Mutating a minibinder against the copper chaperone NosL

The target was the copper chaperone NosL from the Bacteroidota/Chlorobiota group, possibly a single domain of the protein. Its site was made of loops that mix methionines and prolines with acidic side chains and exposed backbone.

Target sequence: MLKQQTLCLLLVYLLLFSCSVEPTPINYGKEACHFCKMNIVDQQHGTEIVTKKGKVFKYDAIECMLQDFKNIAVNDIALFLVNTYDHPANLSDATQTTYLKCEAIPSPMGAFLTAFSSQKEALKTKETKGGEIFDWQELNQTFSKK

Starting sequence of the 68-residue minibinder: QSLAERIKSLSKDELEEFVRLAEERLPESKHKYVDRMAYIVRKWEANGGGKGREEAIEQIASHLEAAA

The binder, mainly through its third helix, faced target residues C36 to D42, D60, and the loop from E103 to F112. All structures and binding outcomes here were computed from models of the complex, and none was measured. Each step mutated the baseline, meaning the best design so far, which at first was the starting sequence.

The first step was Y39L. The binder's Y39 hydrogen-bonded to target D42 and lay against target P106, S107 and P108. In simulations of the complex, the variant was predicted to bind less favorably than the baseline. It had no reliable pose, so its contacts were unknown, but leucine lacks both the flat ring and the hydroxyl, and either loss may have mattered.

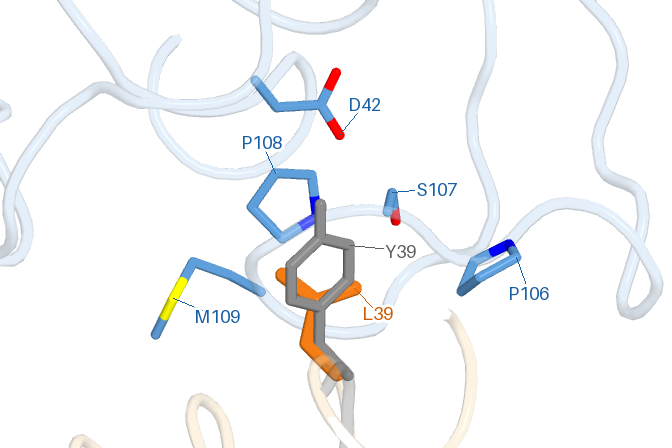
Y39L overlaid on the baseline pose, with the old side chain gray, the new one orange, and target D42 and P106 to M109 blue. Each close-up shows one of several predicted models, with close polar atoms joined by dashes; only those that persist from model to model count as bonds in the text.

Next came K32E, at a binder lysine that touched target C36 and hydrogen-bonded to its backbone. Predicted recognition of the target was poorer, and the lysine stayed. The variant could not be placed with confidence. A likely reason is that lysine can donate a hydrogen bond to a backbone carbonyl, whereas charged glutamate cannot.

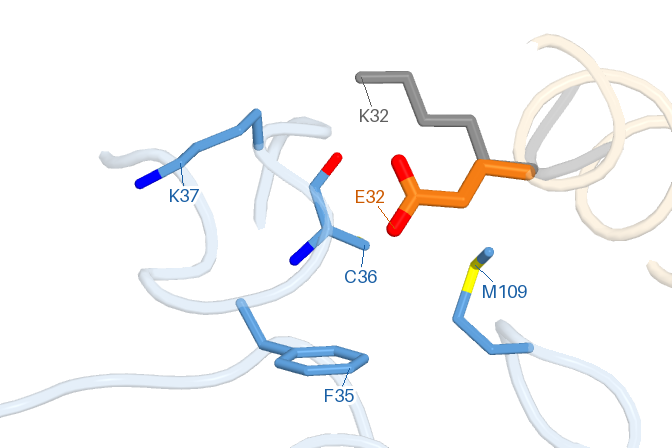
K32E overlaid on the baseline pose near target C36, K37 and M109.

Y39W changed the binder tyrosine that bridged target D42 and the proline loop. This variant was predicted to bind more loosely and was dropped. Its pose was uncertain, but the result suggests that an aromatic ring alone was insufficient: tryptophan is bulkier and holds its hydrogen-bond donor in a different place.

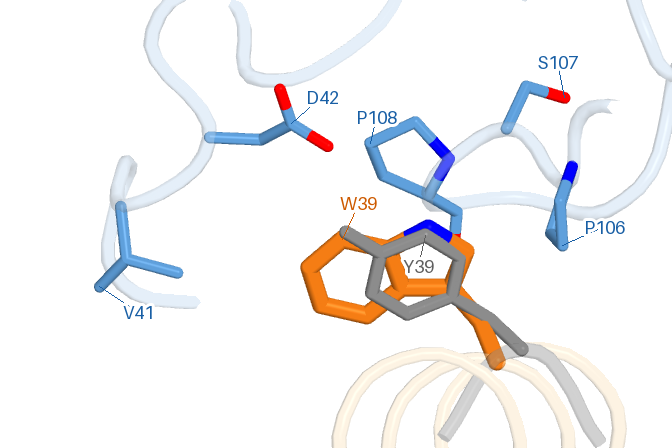
Y39W beside target V41, D42 and P106 to P108.

Y39R/A46S replaced the same tyrosine along with the binder's A46, which only grazed target A104 and P106. With these mutations, modeled binding appeared diminished, and neither was kept. No dependable pose emerged. Arginine could in principle pair with target D42, but may be too flexible to replace a ring. The serine's share could not be separated.

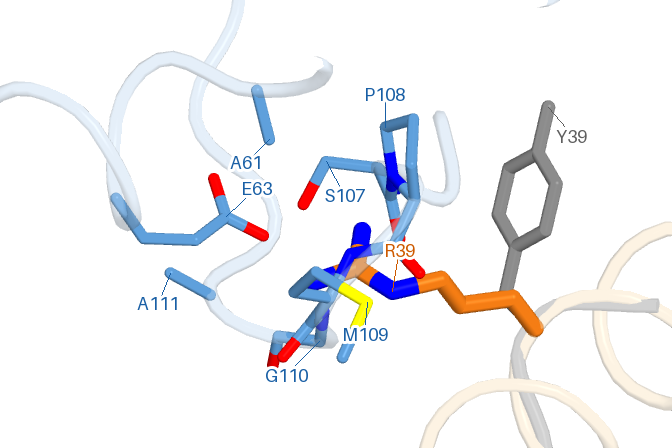
Y39R overlaid on the baseline pose near target A61, E63 and S107 to A111.

In R42N/K43A, the binder's R42 had rested on target P106 and F112, while its K43 had formed a salt bridge with target D42. The variant was computed to bind less favorably and was set aside. Its placement was unresolved. Shortening both side chains probably cost packing and charge pairing, though either mutation could have dominated.

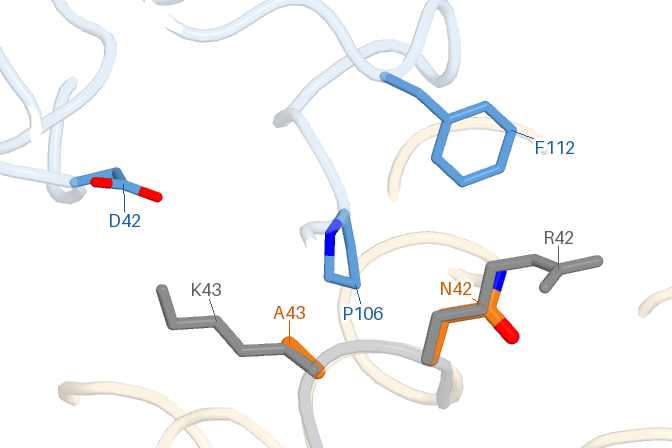
R42N/K43A with target D42, P106 and F112.

K32W/Y33F altered the binder lysine at target C36 and the neighboring binder tyrosine, which leaned on target M38. Computed recognition was poorer, so the baseline stood. There was no trustworthy pose to inspect. Losing the lysine's backbone bond would fit the K32E result, but the missing Y33 hydroxyl may also have contributed.

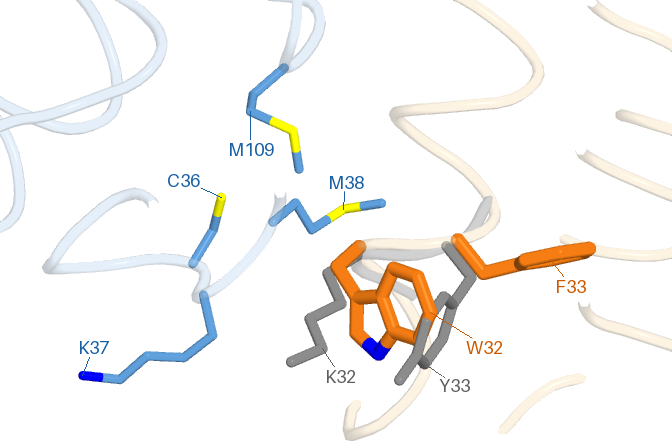
K32W/Y33F overlaid on the baseline pose near target C36, K37, M38 and M109.

Y33W/R42W put tryptophans where the binder met target M38 and target P106 and F112, respectively. The prediction was looser binding, and both were discarded. The model settled on no clear arrangement. Large rings offer more nonpolar surface, but one or both may have fitted these loops badly.

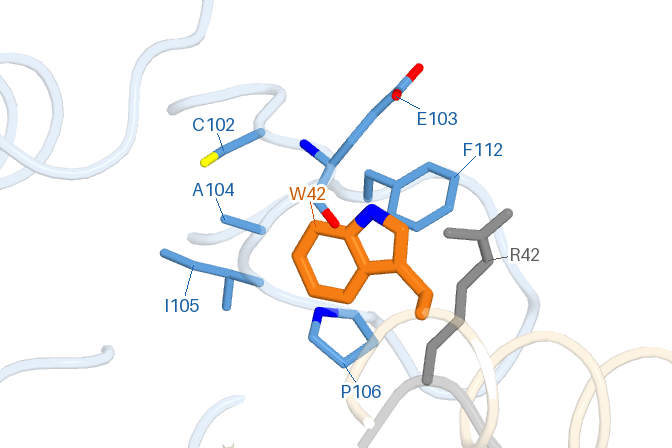
R42W overlaid on the baseline pose near target C102 to P106 and F112.

K32R/Y39W changed the binder residues that hydrogen-bonded to target C36 and D42. In their presence, predicted binding appeared diminished, and the pair was dropped. The pose was again uncertain. Since Y39W had been unfavorable alone, this step said little about arginine at position 32.

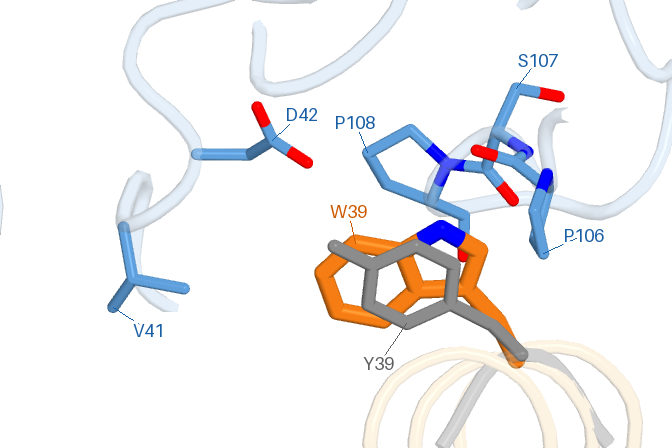
Y39W, from the paired mutations, beside target V41, D42 and P106 to P108.

Y39T exchanged the binder's ring on target P106 to P108 for a small hydroxyl-bearing side chain. The variant was predicted to bind less favorably, and tyrosine remained. No contacts could be assigned, but threonine probably holds its hydroxyl too near the helix to reach target D42 and covers little of the loop.

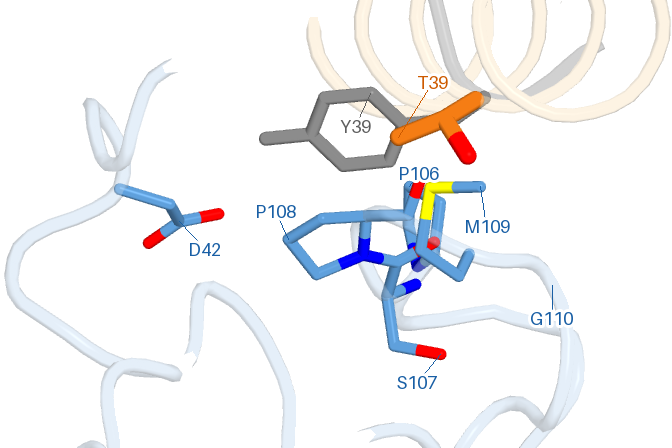
Y39T overlaid on the baseline pose near target D42 and P106 to G110.

D35H replaced a binder aspartate that sat against target M109. Predicted recognition was better, and this variant became the baseline. H35 kept the M109 contact and added a hydrogen bond to that residue's backbone. Elsewhere, binder Y39 gained packing against target D42, while binder R36 lost its bond to the backbone of target P108. A largely neutral ring plausibly suits methionine better than a carboxylate, which is costly to strip of water.

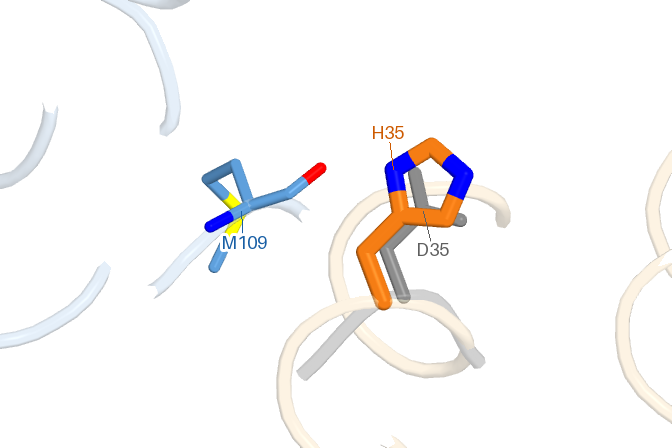
D35H beside target M109.

R36W was then made on the D35H baseline. There, the binder's R36 lay against target M38 and M109, hydrogen-bonded to the backbone of target N39 and formed a salt bridge with target D60. The variant was predicted to bind far more loosely and was rejected. It gave no reliable pose. Tryptophan can pack against methionines, but presumably could not replace arginine's charged tip.

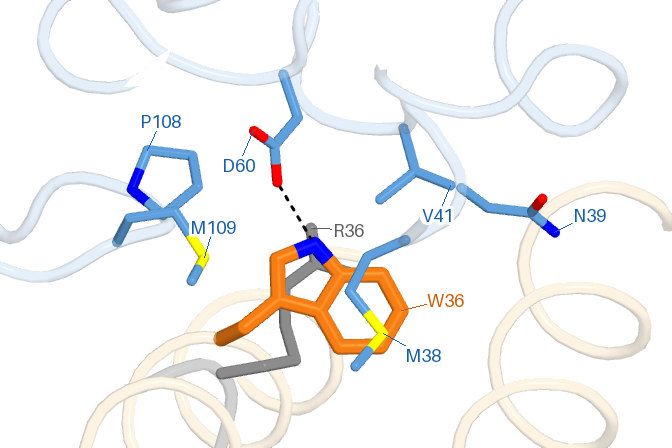
R36W among target M38, N39, D60 and M109.

R36H put a smaller ring in place of the same arginine, which reached past the target's methionines to D60. Modeled binding appeared greatly diminished, so R36 stayed. The new contacts were unresolved. Histidine is shorter and mostly uncharged, and the two replacements together suggest that this position needed reach and positive charge.

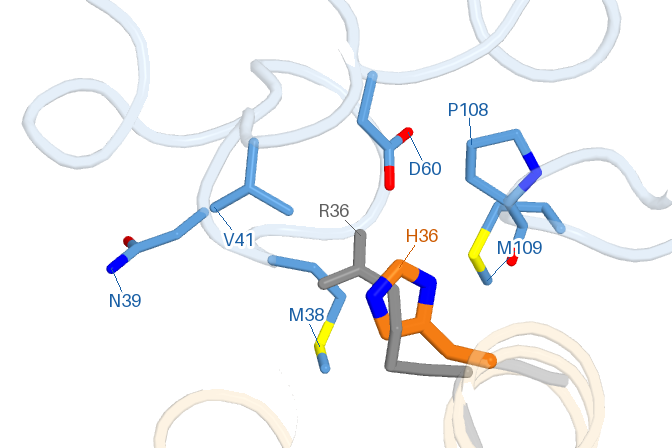
R36H among target M38, N39, D60 and M109.

K32L changed the binder lysine that now touched target C36 and M38 while bonding to the C36 backbone. The variant was computed to bind far less favorably and was not kept. Its position on the target was uncertain. Leucine offers nonpolar surface but, like glutamate, no side-chain donor, which again pointed to the lysine's amino group.

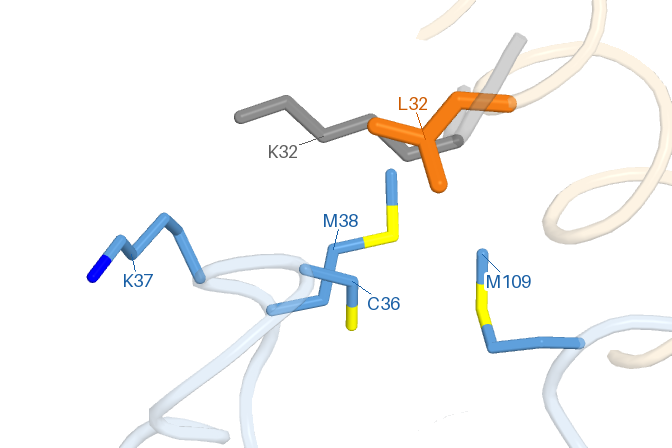
K32L near target C36, K37, M38 and M109.

Y39F removed only the hydroxyl from the binder tyrosine, which bonded to target D42 and packed against it and P106 to P108. Computed recognition was poorer, and Y39 was retained. F39 preserved all of that packing but lost the hydrogen bond. Such a minimal change is especially informative, and it implied that the bond itself contributed.

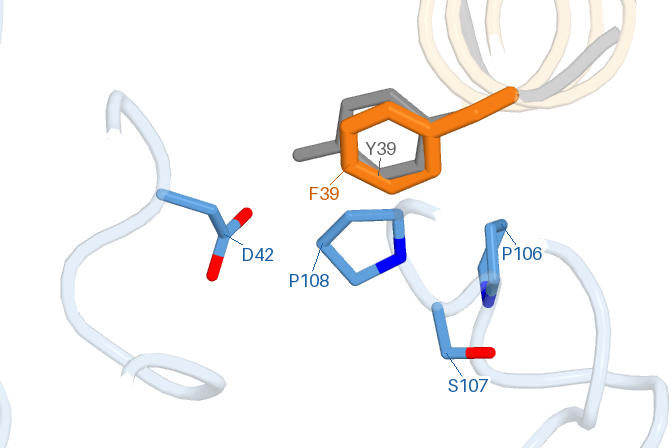
Y39F against target D42 and P106 to P108.

R42Y replaced the binder arginine lying on target P106 and F112. Much looser binding was predicted, leaving the baseline unchanged. No convincing pose was found. Tyrosine often packs well against proline and phenylalanine, so the old contacts did not explain the loss. Arginine's flexibility or charge may have mattered.

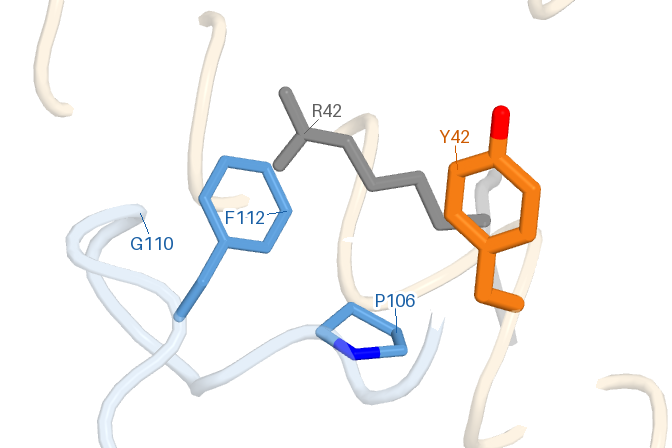
R42Y near target P106, G110 and F112.

A46L/L64A changed binder residues in the third and fourth helices, neither in steady contact with the target. With this pair, predicted binding appeared greatly enhanced, and both joined D35H in the baseline. L46 now packed against target P106, A64 made no steady contact, and binder R36 regained its bond to the target P108 backbone. Leucine may have extended the nonpolar interface, but neither mutation was tested alone, so the gain belonged to the pair.

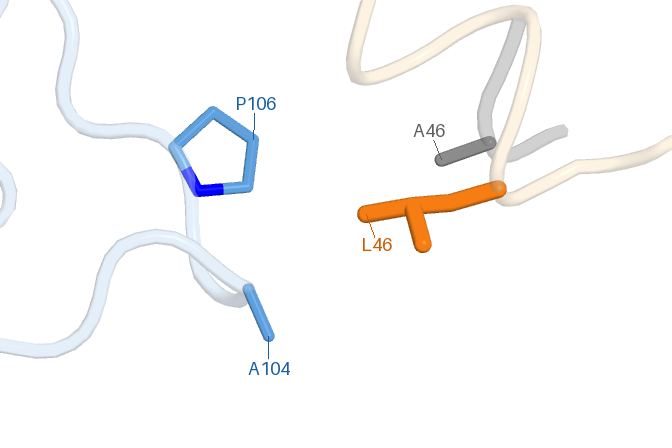
A46L beside target A104 and P106.

Y39S was made on this new baseline, where the binder tyrosine still engaged target D42 and P106 to P108. In simulations, the variant was predicted to bind far less favorably, and it was discarded. It lacked a dependable pose. As with threonine, a hydroxyl on a short side chain probably could not stand in for one at the end of a ring.

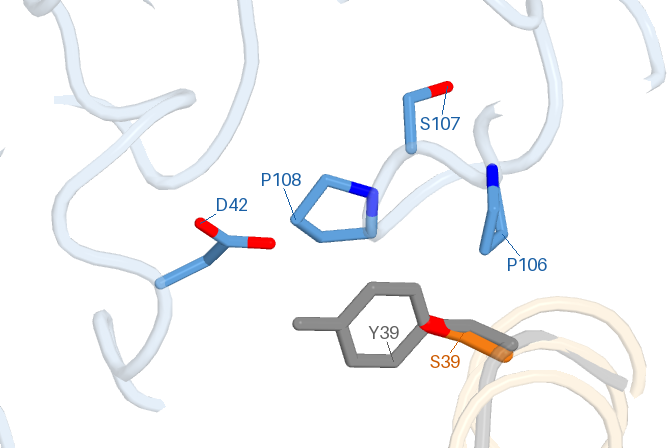
Y39S overlaid on the baseline pose near target D42 and P106 to P108.

K8L replaced a lysine in the binder's first helix that had no steady target contact. Predicted recognition was far better, and the mutation was carried forward. L8 made no steady contact either. Binder K32 picked up packing against target C36, and binder R36 again lost its bond to target P108. These small shifts did not explain so large a gain. Leucine may have stabilized the binder's fold, but that was conjecture.

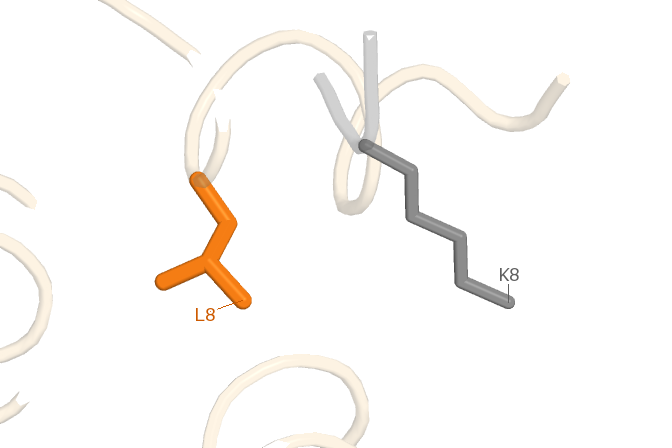
K8L with the old binder overlaid on the new pose and no target residue near enough to draw.

The best design overall was K8L/D35H/A46L/L64A, which had a confidently modeled interface and was predicted to bind far better than the start.

Final sequence: QSLAERILSLSKDELEEFVRLAEERLPESKHKYVHRMAYIVRKWELNGGGKGREEAIEQIASHAEAAA

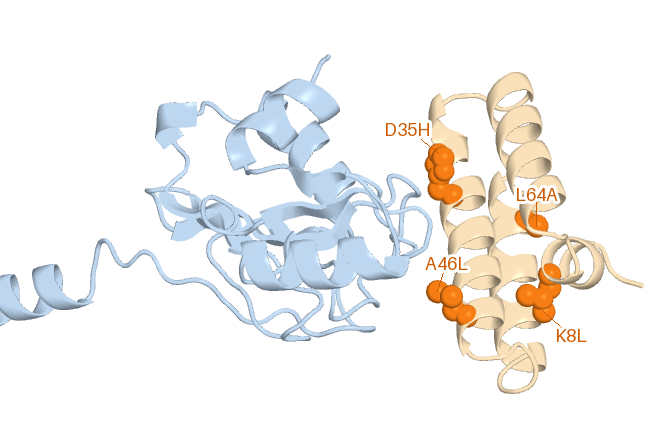
The final complex, with the target pale blue, the binder pale orange and the side chains of K8L/D35H/A46L/L64A as orange spheres.

For this target, the predictions favored a helix whose side chains combine packing with well-placed polar tips. On the binder, that meant lysine at 32 for the target's C36 backbone, arginine at 36 to run past target M38 and M109 to D60, and tyrosine at 39 to cover the proline loop and bond to target D42. Arginine was preferred at binder position 42, over target P106 and F112. Histidine was favored over aspartate at 35, although in the final model it kept only its packing on target M109.

The predictions also favored leucine at binder position 46, next to target P106, when paired with alanine at 64, and leucine at 8, away from the site. Binder Y33 and H63 touched target M38, and binder K43 ended up on target P106 without its earlier salt bridge, but none of these was tested alone. The changes to avoid, by these models, were removing the ring or hydroxyl of Y39 or enlarging its ring, placing rings at 36 or 42, and giving position 32 an acidic or purely nonpolar side chain.